# Mutations in a minibinder against a MarR-type helix-turn-helix protein

The target is an HTH MarR-type domain-containing protein from the Terrabacteria group of bacteria, and the sequence used may represent just one domain of it.

Target sequence: MLNQQQIKNQFESLTTLQAIQNQAYQMLVQGLAKTDFSMREWGILVYLEQHGQATASELADAFTVTRTLISRNTWRLIQDNLIQSQVNPNDRRVVWLSLTVNGQERVQEGVRQVQENLKTFNQSHDLEKLTKQVETLSQQLAKIN

The site considered here has a helical part, which includes the target's Ala56, Arg67, Thr68, Ser71, Arg72 and Trp75. Beside it lie strands bearing Ser85, Val87 and Val95, and a loop bearing Arg92 and Arg93. The binder is a helical protein of 68 residues.

Starting binder sequence: MRREPTEEERRMVEEARRKLDEAYERGDKERTILYIVAHYNAEDAIENPENFEEYRDLFDSFVREAER

Predicted structure:
Amino acid sequence: MLNQQQIKNQFESLTTLQAIQNQAYQMLVQGLAKTDFSMREWGILVYLEQHGQATASELADAFTVTRTLISRNTWRLIQDNLIQSQVNPNDRRVVWLSLTVNGQERVQEGVRQVQENLKTFNQSHDLEKLTKQVETLSQQLAKIN
Amino acid sequence: MRREPTEEERRMVEEARRKLDEAYERGDKERTILYIVAHYNAEDAIENPENFEEYRDLFDSFVREAER
């Protein structure tokens, strides 16, 4: 059982992670062209570019949200012709999502913009080490549940 | 995490599945996707009863869009 100081330390650590997430979010927003897309929508596009395709369940797991919330974002991206869908005829609840050509082009343009902002950030920070630490923590949190 | 769905929740799942199947069989890709999302809303409402109204509102919104 954690004592009060240990609980306060855990809360401060979680608050620090949220601040880092907000800073990373601001870098992505600055690196992306002015858009109507949310951070999650851009995250979905990048995820699909990196993984080729995904189901709604896989995206929900990756972003730690429900399939409902993911599907709201992907529906908009489908309407904008940035992603496409394929229904599994043997299980119509399974939808495979992937980038269209337009989606691939949009991701590549956005990644280039983010890379420019990251050059400035890397001059004063060690982003590679931070990424590895975050990946380790994410794996540990996944084991809790 | 299974519980007994309410009568309303059961009707939502049945409606979404029926409409999803009908859209799929007639080849209507757009409506098929919209009804699949409505089906997810219904299942999430069952799995998250503390947020039922949110998921019901989303269910209704996707059904309305599919039927416009």
């Amino acid at each position: 059982m954690l004592n009060q100081q240990q609980i306060k330390n855990q809360f401060e650590s979680l608050t620090t992670l949220q601040a880092i997430q907000n800073q990373a979010y601001q870098m992505l927003v600055q690196g992306l062209a002015k858009t109507d897309f949310s951070m999650r929508e851009w995250g979905i596009l990048v995820y699909l570019e990196q993984h080729g395709q995904a189901t709604a369940s896989e995206l929900a797991d990756a972003f730690t949200v429900t399939r409902t919330l993911i599907s709201r974002n992907t529906w908009r991206l489908i309407q904008d012709n940035l992603i496409q869908s394929q229904v599994n005829p043997n299980d119509r609840r399974v939808v495979w999502l992937s980038l269209t050509v337009n989606g691939q082009e949009r991701v590549q343009e956005g990644v280039r913009q983010v890379q420019e902002n990251l050059k400035t950030f890397n001059q004063s920070h060690d982003l590679e080490k931070l990424t590895k630490q975050v990946e380790t923590l994410s794996q540990q949190l996944a084991k809790i549940n | 995490m299974r519980r007994e769905p309410t009568e309303e929740e059961r009707r939502m799942v049945e409606e979404a599945r029926r409409k999803l199947d009908e859209a799929y069989e007639r080849g209507d890709k757009e409506r098929t996707i919209l009804y699949i999302v409505a089906h997810y809303n219904a299942e999430d409402a069952i799995e998250n009863p503390e947020n039922f109204e949110e998921y019901r509102d989303l269910f209704d919104s996707f059904v309305r869009e599919a039927e416009r």

All structures described here are models, and every effect on binding comes from computation, not from experiment. The starting design cannot be placed on the target with confidence. Each step mutates the best design so far and is compared with it.

## The binder's first and second helices

Step 1 combines E30K and E43L in the binder's second helix, and the variant ranks lower than the starting design. One glutamate has its charge reversed and the other becomes hydrophobic, making the binder less acidic. Neither design has a dependable placement, so contacts cannot explain the difference. Both glutamates stay.

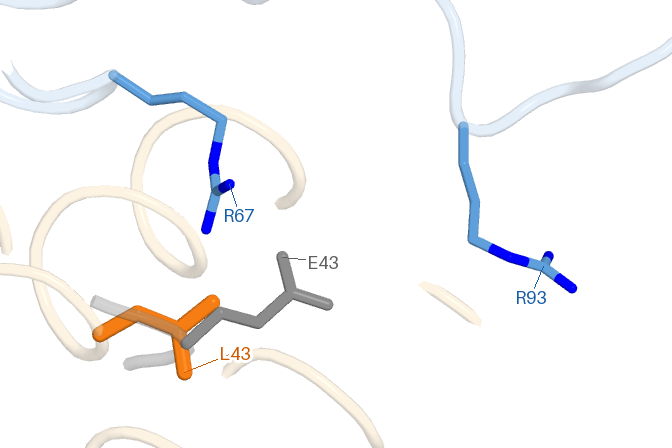
E43L is shown near the target's Arg67 and Arg93, with the old side chain in gray, the new one in orange and target residues in blue. Only one of the repeated predictions is pictured each time, with dashes for its possible hydrogen bonds; the text counts only contacts that most of the models share.

In step 2, D21E in the first helix is predicted to impair binding. Glutamate keeps the negative charge of aspartate but carries it one methylene farther from the backbone. With the docking uncertain before and after, there is no contact to show why this should matter. The binder keeps Asp21.

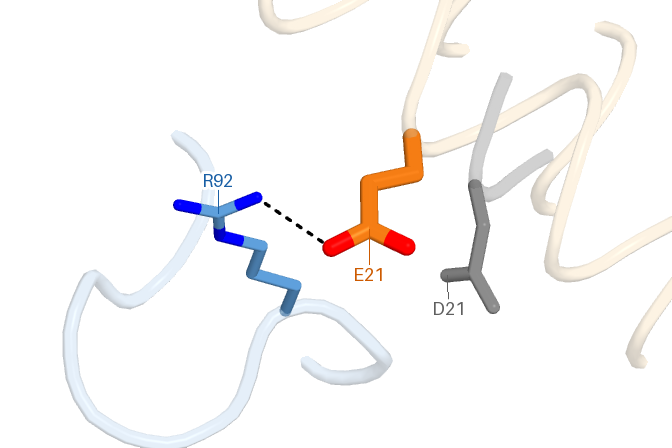
D21E is shown with the target's Arg92.

Step 3 pairs I36L with E43R in the second helix, and predicted affinity decreases. Leucine moves the branch point of the hydrophobic side chain at position 36, while arginine reverses the charge at 43. The binder still finds no settled position, and the two effects cannot be separated. Neither mutation is kept.

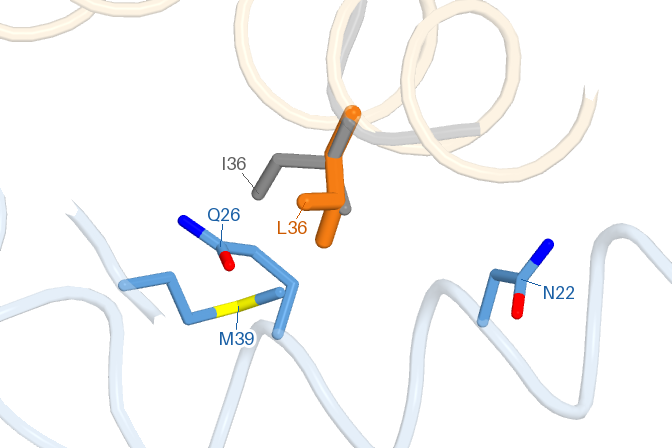
I36L is shown near the target's Asn22, Gln26 and Met39, with the old binder laid onto the new pose.

## Around binder position 40

With Y40M in step 4, predicted binding is weaker. Methionine offers a flexible hydrophobic chain in place of a flat ring and a hydroxyl group. This single mutation shows that tyrosine is preferred here, although neither model is certain enough to reveal a partner for it.

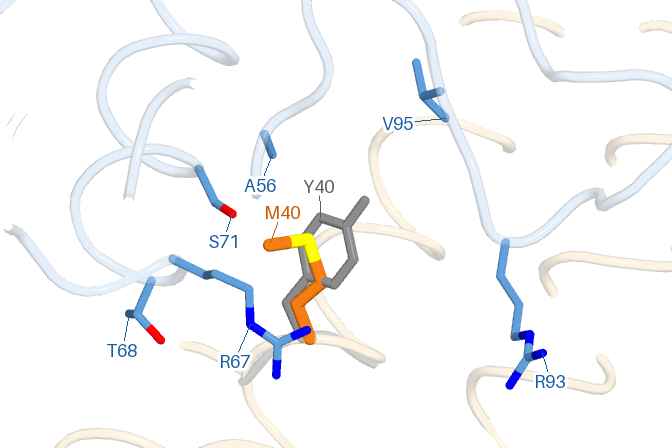
Y40M is shown among the target's Ala56, Arg67, Thr68, Ser71, Arg93 and Val95.

Step 5 introduces Y40D and N41L together, and the modelled interface deteriorates. A short acid replaces the ring, and the polar residue next to it becomes hydrophobic. The placement remains unreliable, so the result says little about either position alone. Both mutations are discarded.

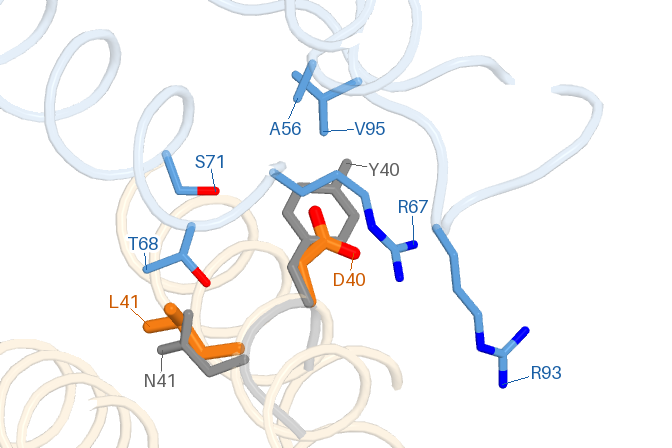
Y40D and N41L are shown with target residues including Arg67, Thr68, Ser71 and Arg93.

The I33V and Y40H variant of step 6 also ranks lower. Both side chains in the second helix shrink: valine is a carbon short of isoleucine, and histidine has a smaller, more polar ring than tyrosine. No trustworthy contacts are available to account for the loss, and the starting design stands.

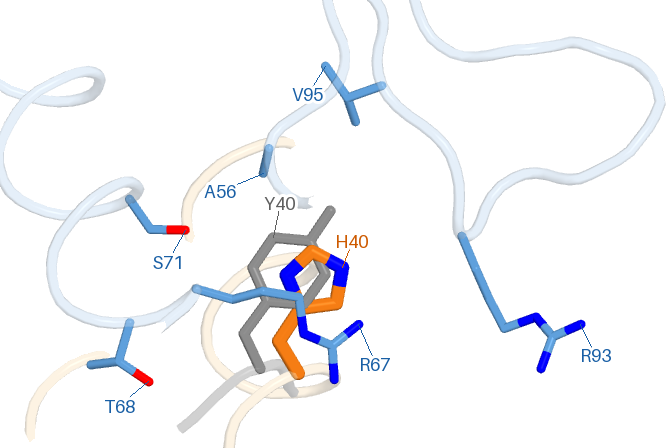
Y40H is shown with target residues including Ala56, Arg67, Arg93 and Val95.

In step 7, Y40R is predicted to impair binding, again without a well-defined complex. An added positive charge could be unwelcome at a site rich in arginine, but that would not explain the results with methionine, aspartate or histidine. The inference that fits them all is that tyrosine's large aromatic side chain is useful, and the binder retains Tyr40.

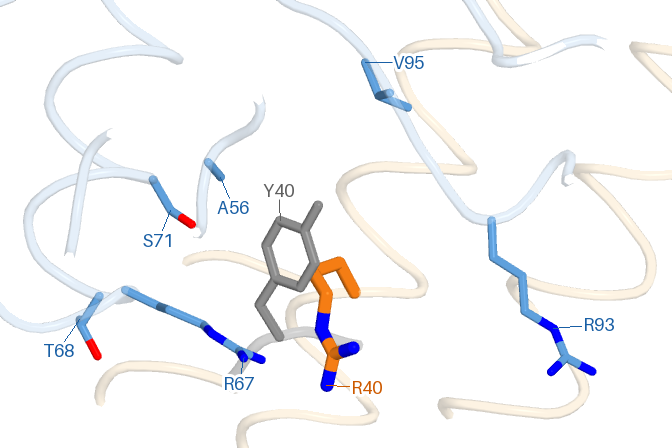
Y40R is shown with target residues including Arg67, Thr68, Ser71 and Arg93.

## The middle of the second helix

Step 8 makes I36T and V37K, and predicted affinity decreases. Two adjacent hydrophobic residues give way to a small polar one and a long charged one. This may remove surface that the helix could bury, but the docking is too uncertain to confirm it. The pair is dropped.

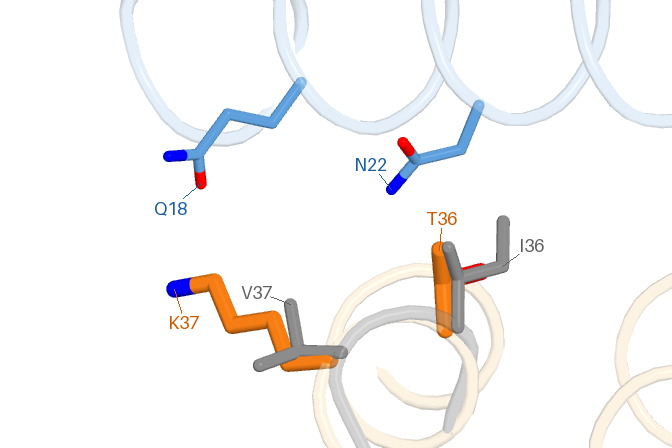
I36T and V37K are shown near the target's Gln18 and Asn22, with the old binder laid onto the new pose.

For I36Y with D44Q, in step 9, predicted binding is weaker. Position 36 gains a bulky ring, and position 44 exchanges a short acid for a longer neutral amide. The models offer no firm contacts to explain this, and the starting sequence remains the best design so far.

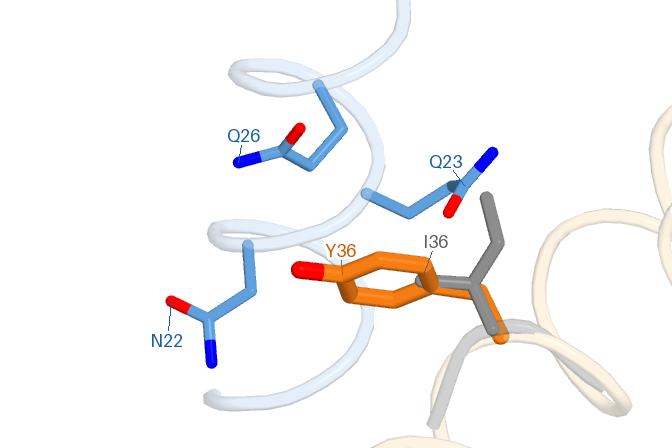
I36Y is shown near the target's Asn22, Gln23 and Gln26, with the old binder laid onto the new pose.

Step 10 combines I33L and N41I, and the modelled interface improves. The binder now takes up a defined position on the target. Its Leu33 rests against the target's Trp75 and Val95, while its Ile41, two helical turns along, meets the target's Thr68.

Leucine favors a helix more than isoleucine does, and its shape may better suit the nonpolar surface of an indole and a valine. Isoleucine at 41 offers hydrocarbon to a threonine, which has a methyl group, where asparagine offered an amide that is costly to bury. These are inferences, and neither mutation is tested alone. Both are carried forward.

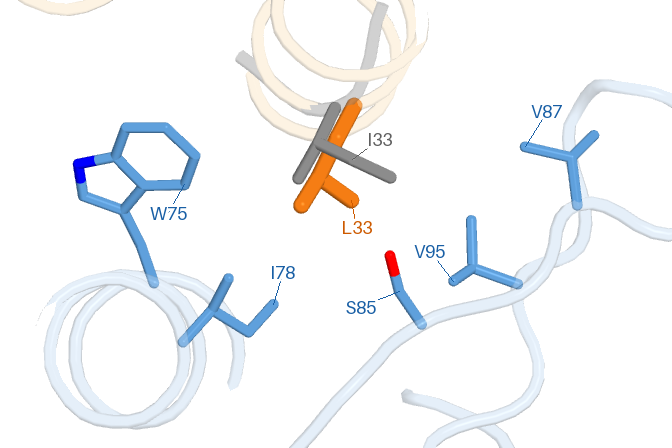
I33L is shown with the target's Trp75, Ile78, Ser85, Val87 and Val95.

## Contacts across the three helices

In step 11, L20I and Y55A give a design that ranks lower than the best design so far. In the binder's first helix, Ile20 touches the target's Arg92 just as Leu20 does. In the third helix, Tyr55 lies against the target's Thr68, whereas Ala55 makes no persistent contact. Removal of the ring is the more visible loss, although the branching of isoleucine may also carry a cost. Neither mutation is retained.

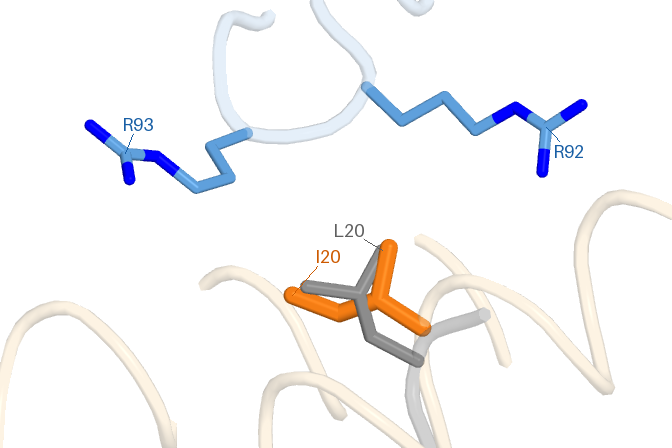
L20I is shown with the target's Arg92 and Arg93.

Step 12 brings together E30L and I36D in the second helix, and predicted affinity decreases sharply. Beforehand, the binder's Glu30 lies against the target's Trp75, and its Ile36 nestles among the target's Val87, Arg92 and Val95. Afterwards, the binder can no longer be placed reliably.

Aspartate might appear a good match for the nearby arginine, but it would also bring a charge against two valines, which is a plausible cause of the loss. A contribution from E30L cannot be excluded, and both mutations are set aside.

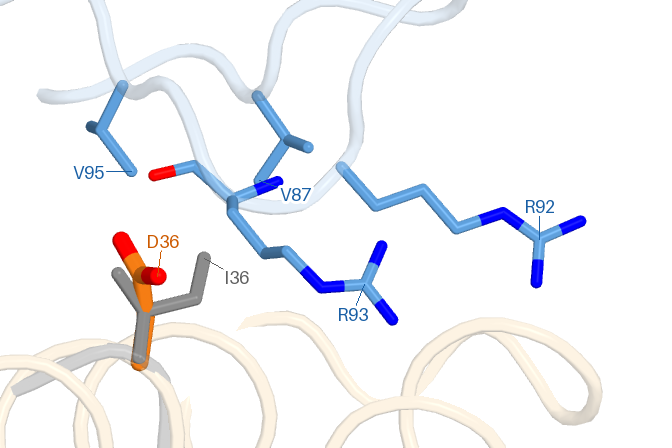
I36D is shown with the target's Val87, Arg92, Arg93 and Val95, with the variant laid onto the earlier design's pose.

With E30M and Y55W in step 13, predicted binding is much weaker. The binder's Glu30 and Tyr55 contact the target's Trp75 and Thr68, respectively, and replacing them leaves the complex without a defined arrangement. Tryptophan may be too bulky for the space that tyrosine occupies. Alternatively, glutamate may matter at position 30, since the lysine, leucine and methionine variants all rank lower, though each has a second mutation. Glu30 and Tyr55 stay.

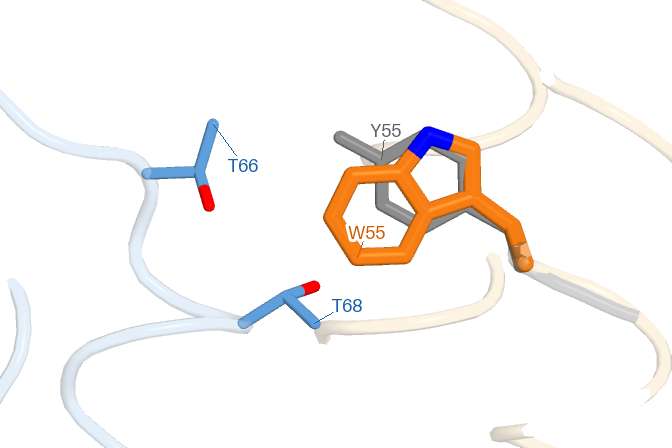
Y55W is shown with the target's Thr66 and Thr68, with the variant laid onto the earlier design's pose.

Step 14 introduces Y24E and L58D, and the modelled interface deteriorates severely. Before the change, Tyr24 in the binder's first helix covers the target's Val87 and Arg92, and Leu58 in its third helix leans on the target's Arg72. With acids at both positions, the docking becomes uncertain.

Arginine has a hydrocarbon stem and a flat head, both of which can lie against nonpolar side chains. The result suggests that opposite charge does not make up for such packing, at one or both of these positions. The step 10 design remains the best design so far.

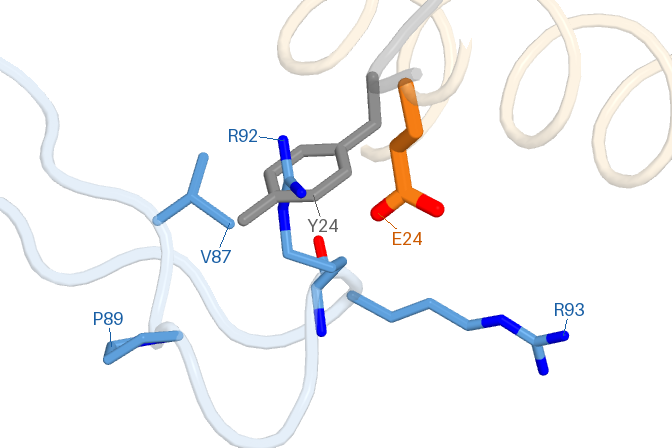
Y24E is shown with the target's Val87, Pro89, Arg92 and Arg93.

## The target's arginine loop and Trp75

The E25D and H39Y variant of step 15 ranks higher. In the binder's first helix, Asp25 preserves the salt bridge that Glu25 makes with the target's Arg92, using a shorter side chain. In the second helix, Tyr39 lies against the target's Arg93 as His39 does, and also forms a hydrogen bond to it.

The new bond and broader ring are a likely source of the gain, though the less flexible aspartate could contribute. The pair is not separated, and both mutations are carried forward.

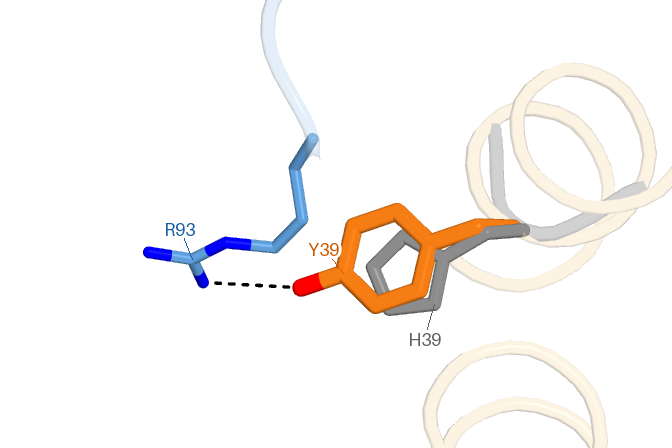
H39Y is shown with the target's Arg93.

In step 16, V37F in the second helix is predicted to improve binding. The binder's Val37 touches only the target's Ser71, while Phe37 keeps that contact and extends to the target's Trp75. The binder's neighboring Ile36 loses its contact with the target's Val95, but the balance is favorable. Because this is a single mutation, the gain belongs to phenylalanine, probably through added nonpolar contact with the indole. It is kept.

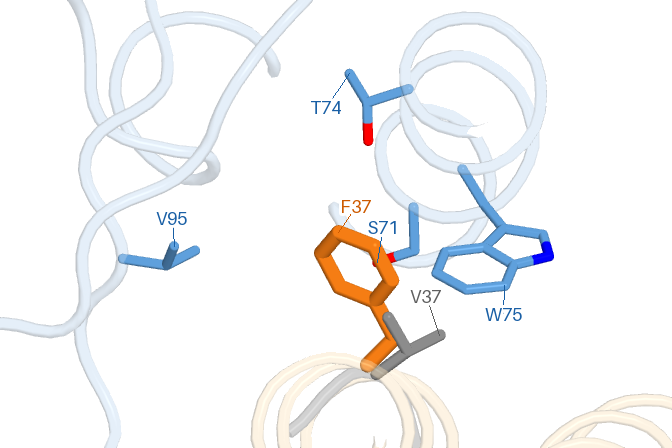
V37F is shown with the target's Ser71, Thr74, Trp75 and Val95.

## The assembled interface

The best design overall is that of step 16, which carries E25D, I33L, V37F, H39Y and N41I. It ranks far higher than the starting design, and its interface is predicted with confidence.

Final binder sequence: MRREPTEEERRMVEEARRKLDEAYDRGDKERTLLYIFAYYIAEDAIENPENFEEYRDLFDSFVREAER

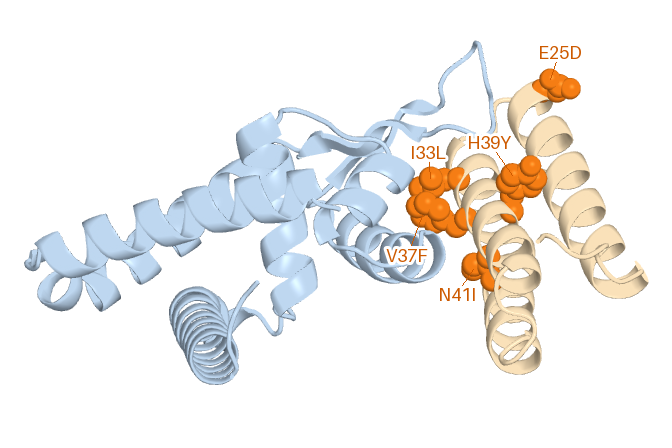
The whole final complex is shown with the target in pale blue, the binder in pale orange and the side chains that differ from the start as orange spheres.

The predictions favor a largely hydrophobic cover for the target's Trp75 and the nearby strands. The binder's Leu33, Leu34, Phe37 and Phe62 surround the tryptophan together with Glu30, and its Ile36 and Tyr24 meet the target's Val87. Position 37 does better with phenylalanine than with valine, whereas every variant that replaces Ile36 ranks lower.

The target's arginines appear to need both packing and charge pairing. Its Arg92 receives salt bridges from the binder's Asp21 and Asp25, and nonpolar contact from Leu20 and Tyr24. Its Arg72 is covered by the binder's Leu58 and Phe62, and its Arg67 pairs with the binder's Glu43. Its Arg93 lies against the binder's Tyr39, whose hydrogen bond from step 15 is not seen in the final model, and also against Arg17, an untested meeting of like charges.

The binder's Tyr40 spans the target's Ala56, Arg67 and Arg93 and hydrogen-bonds to the backbone of Arg93, which may explain why no replacement is favored. At the target's Thr68, the binder's Ile41 and Tyr55 supply packing, while its Asp44 hydrogen-bonds to both side chain and backbone.

The predictions argue against replacing the binder's Tyr40 or lengthening its Asp21. With less certainty, because the mutations come in pairs, they also disfavor replacing Glu30 or Glu43, shrinking or enlarging Tyr55, and putting acids at the packing positions 24, 36 and 58, even though each faces a target arginine.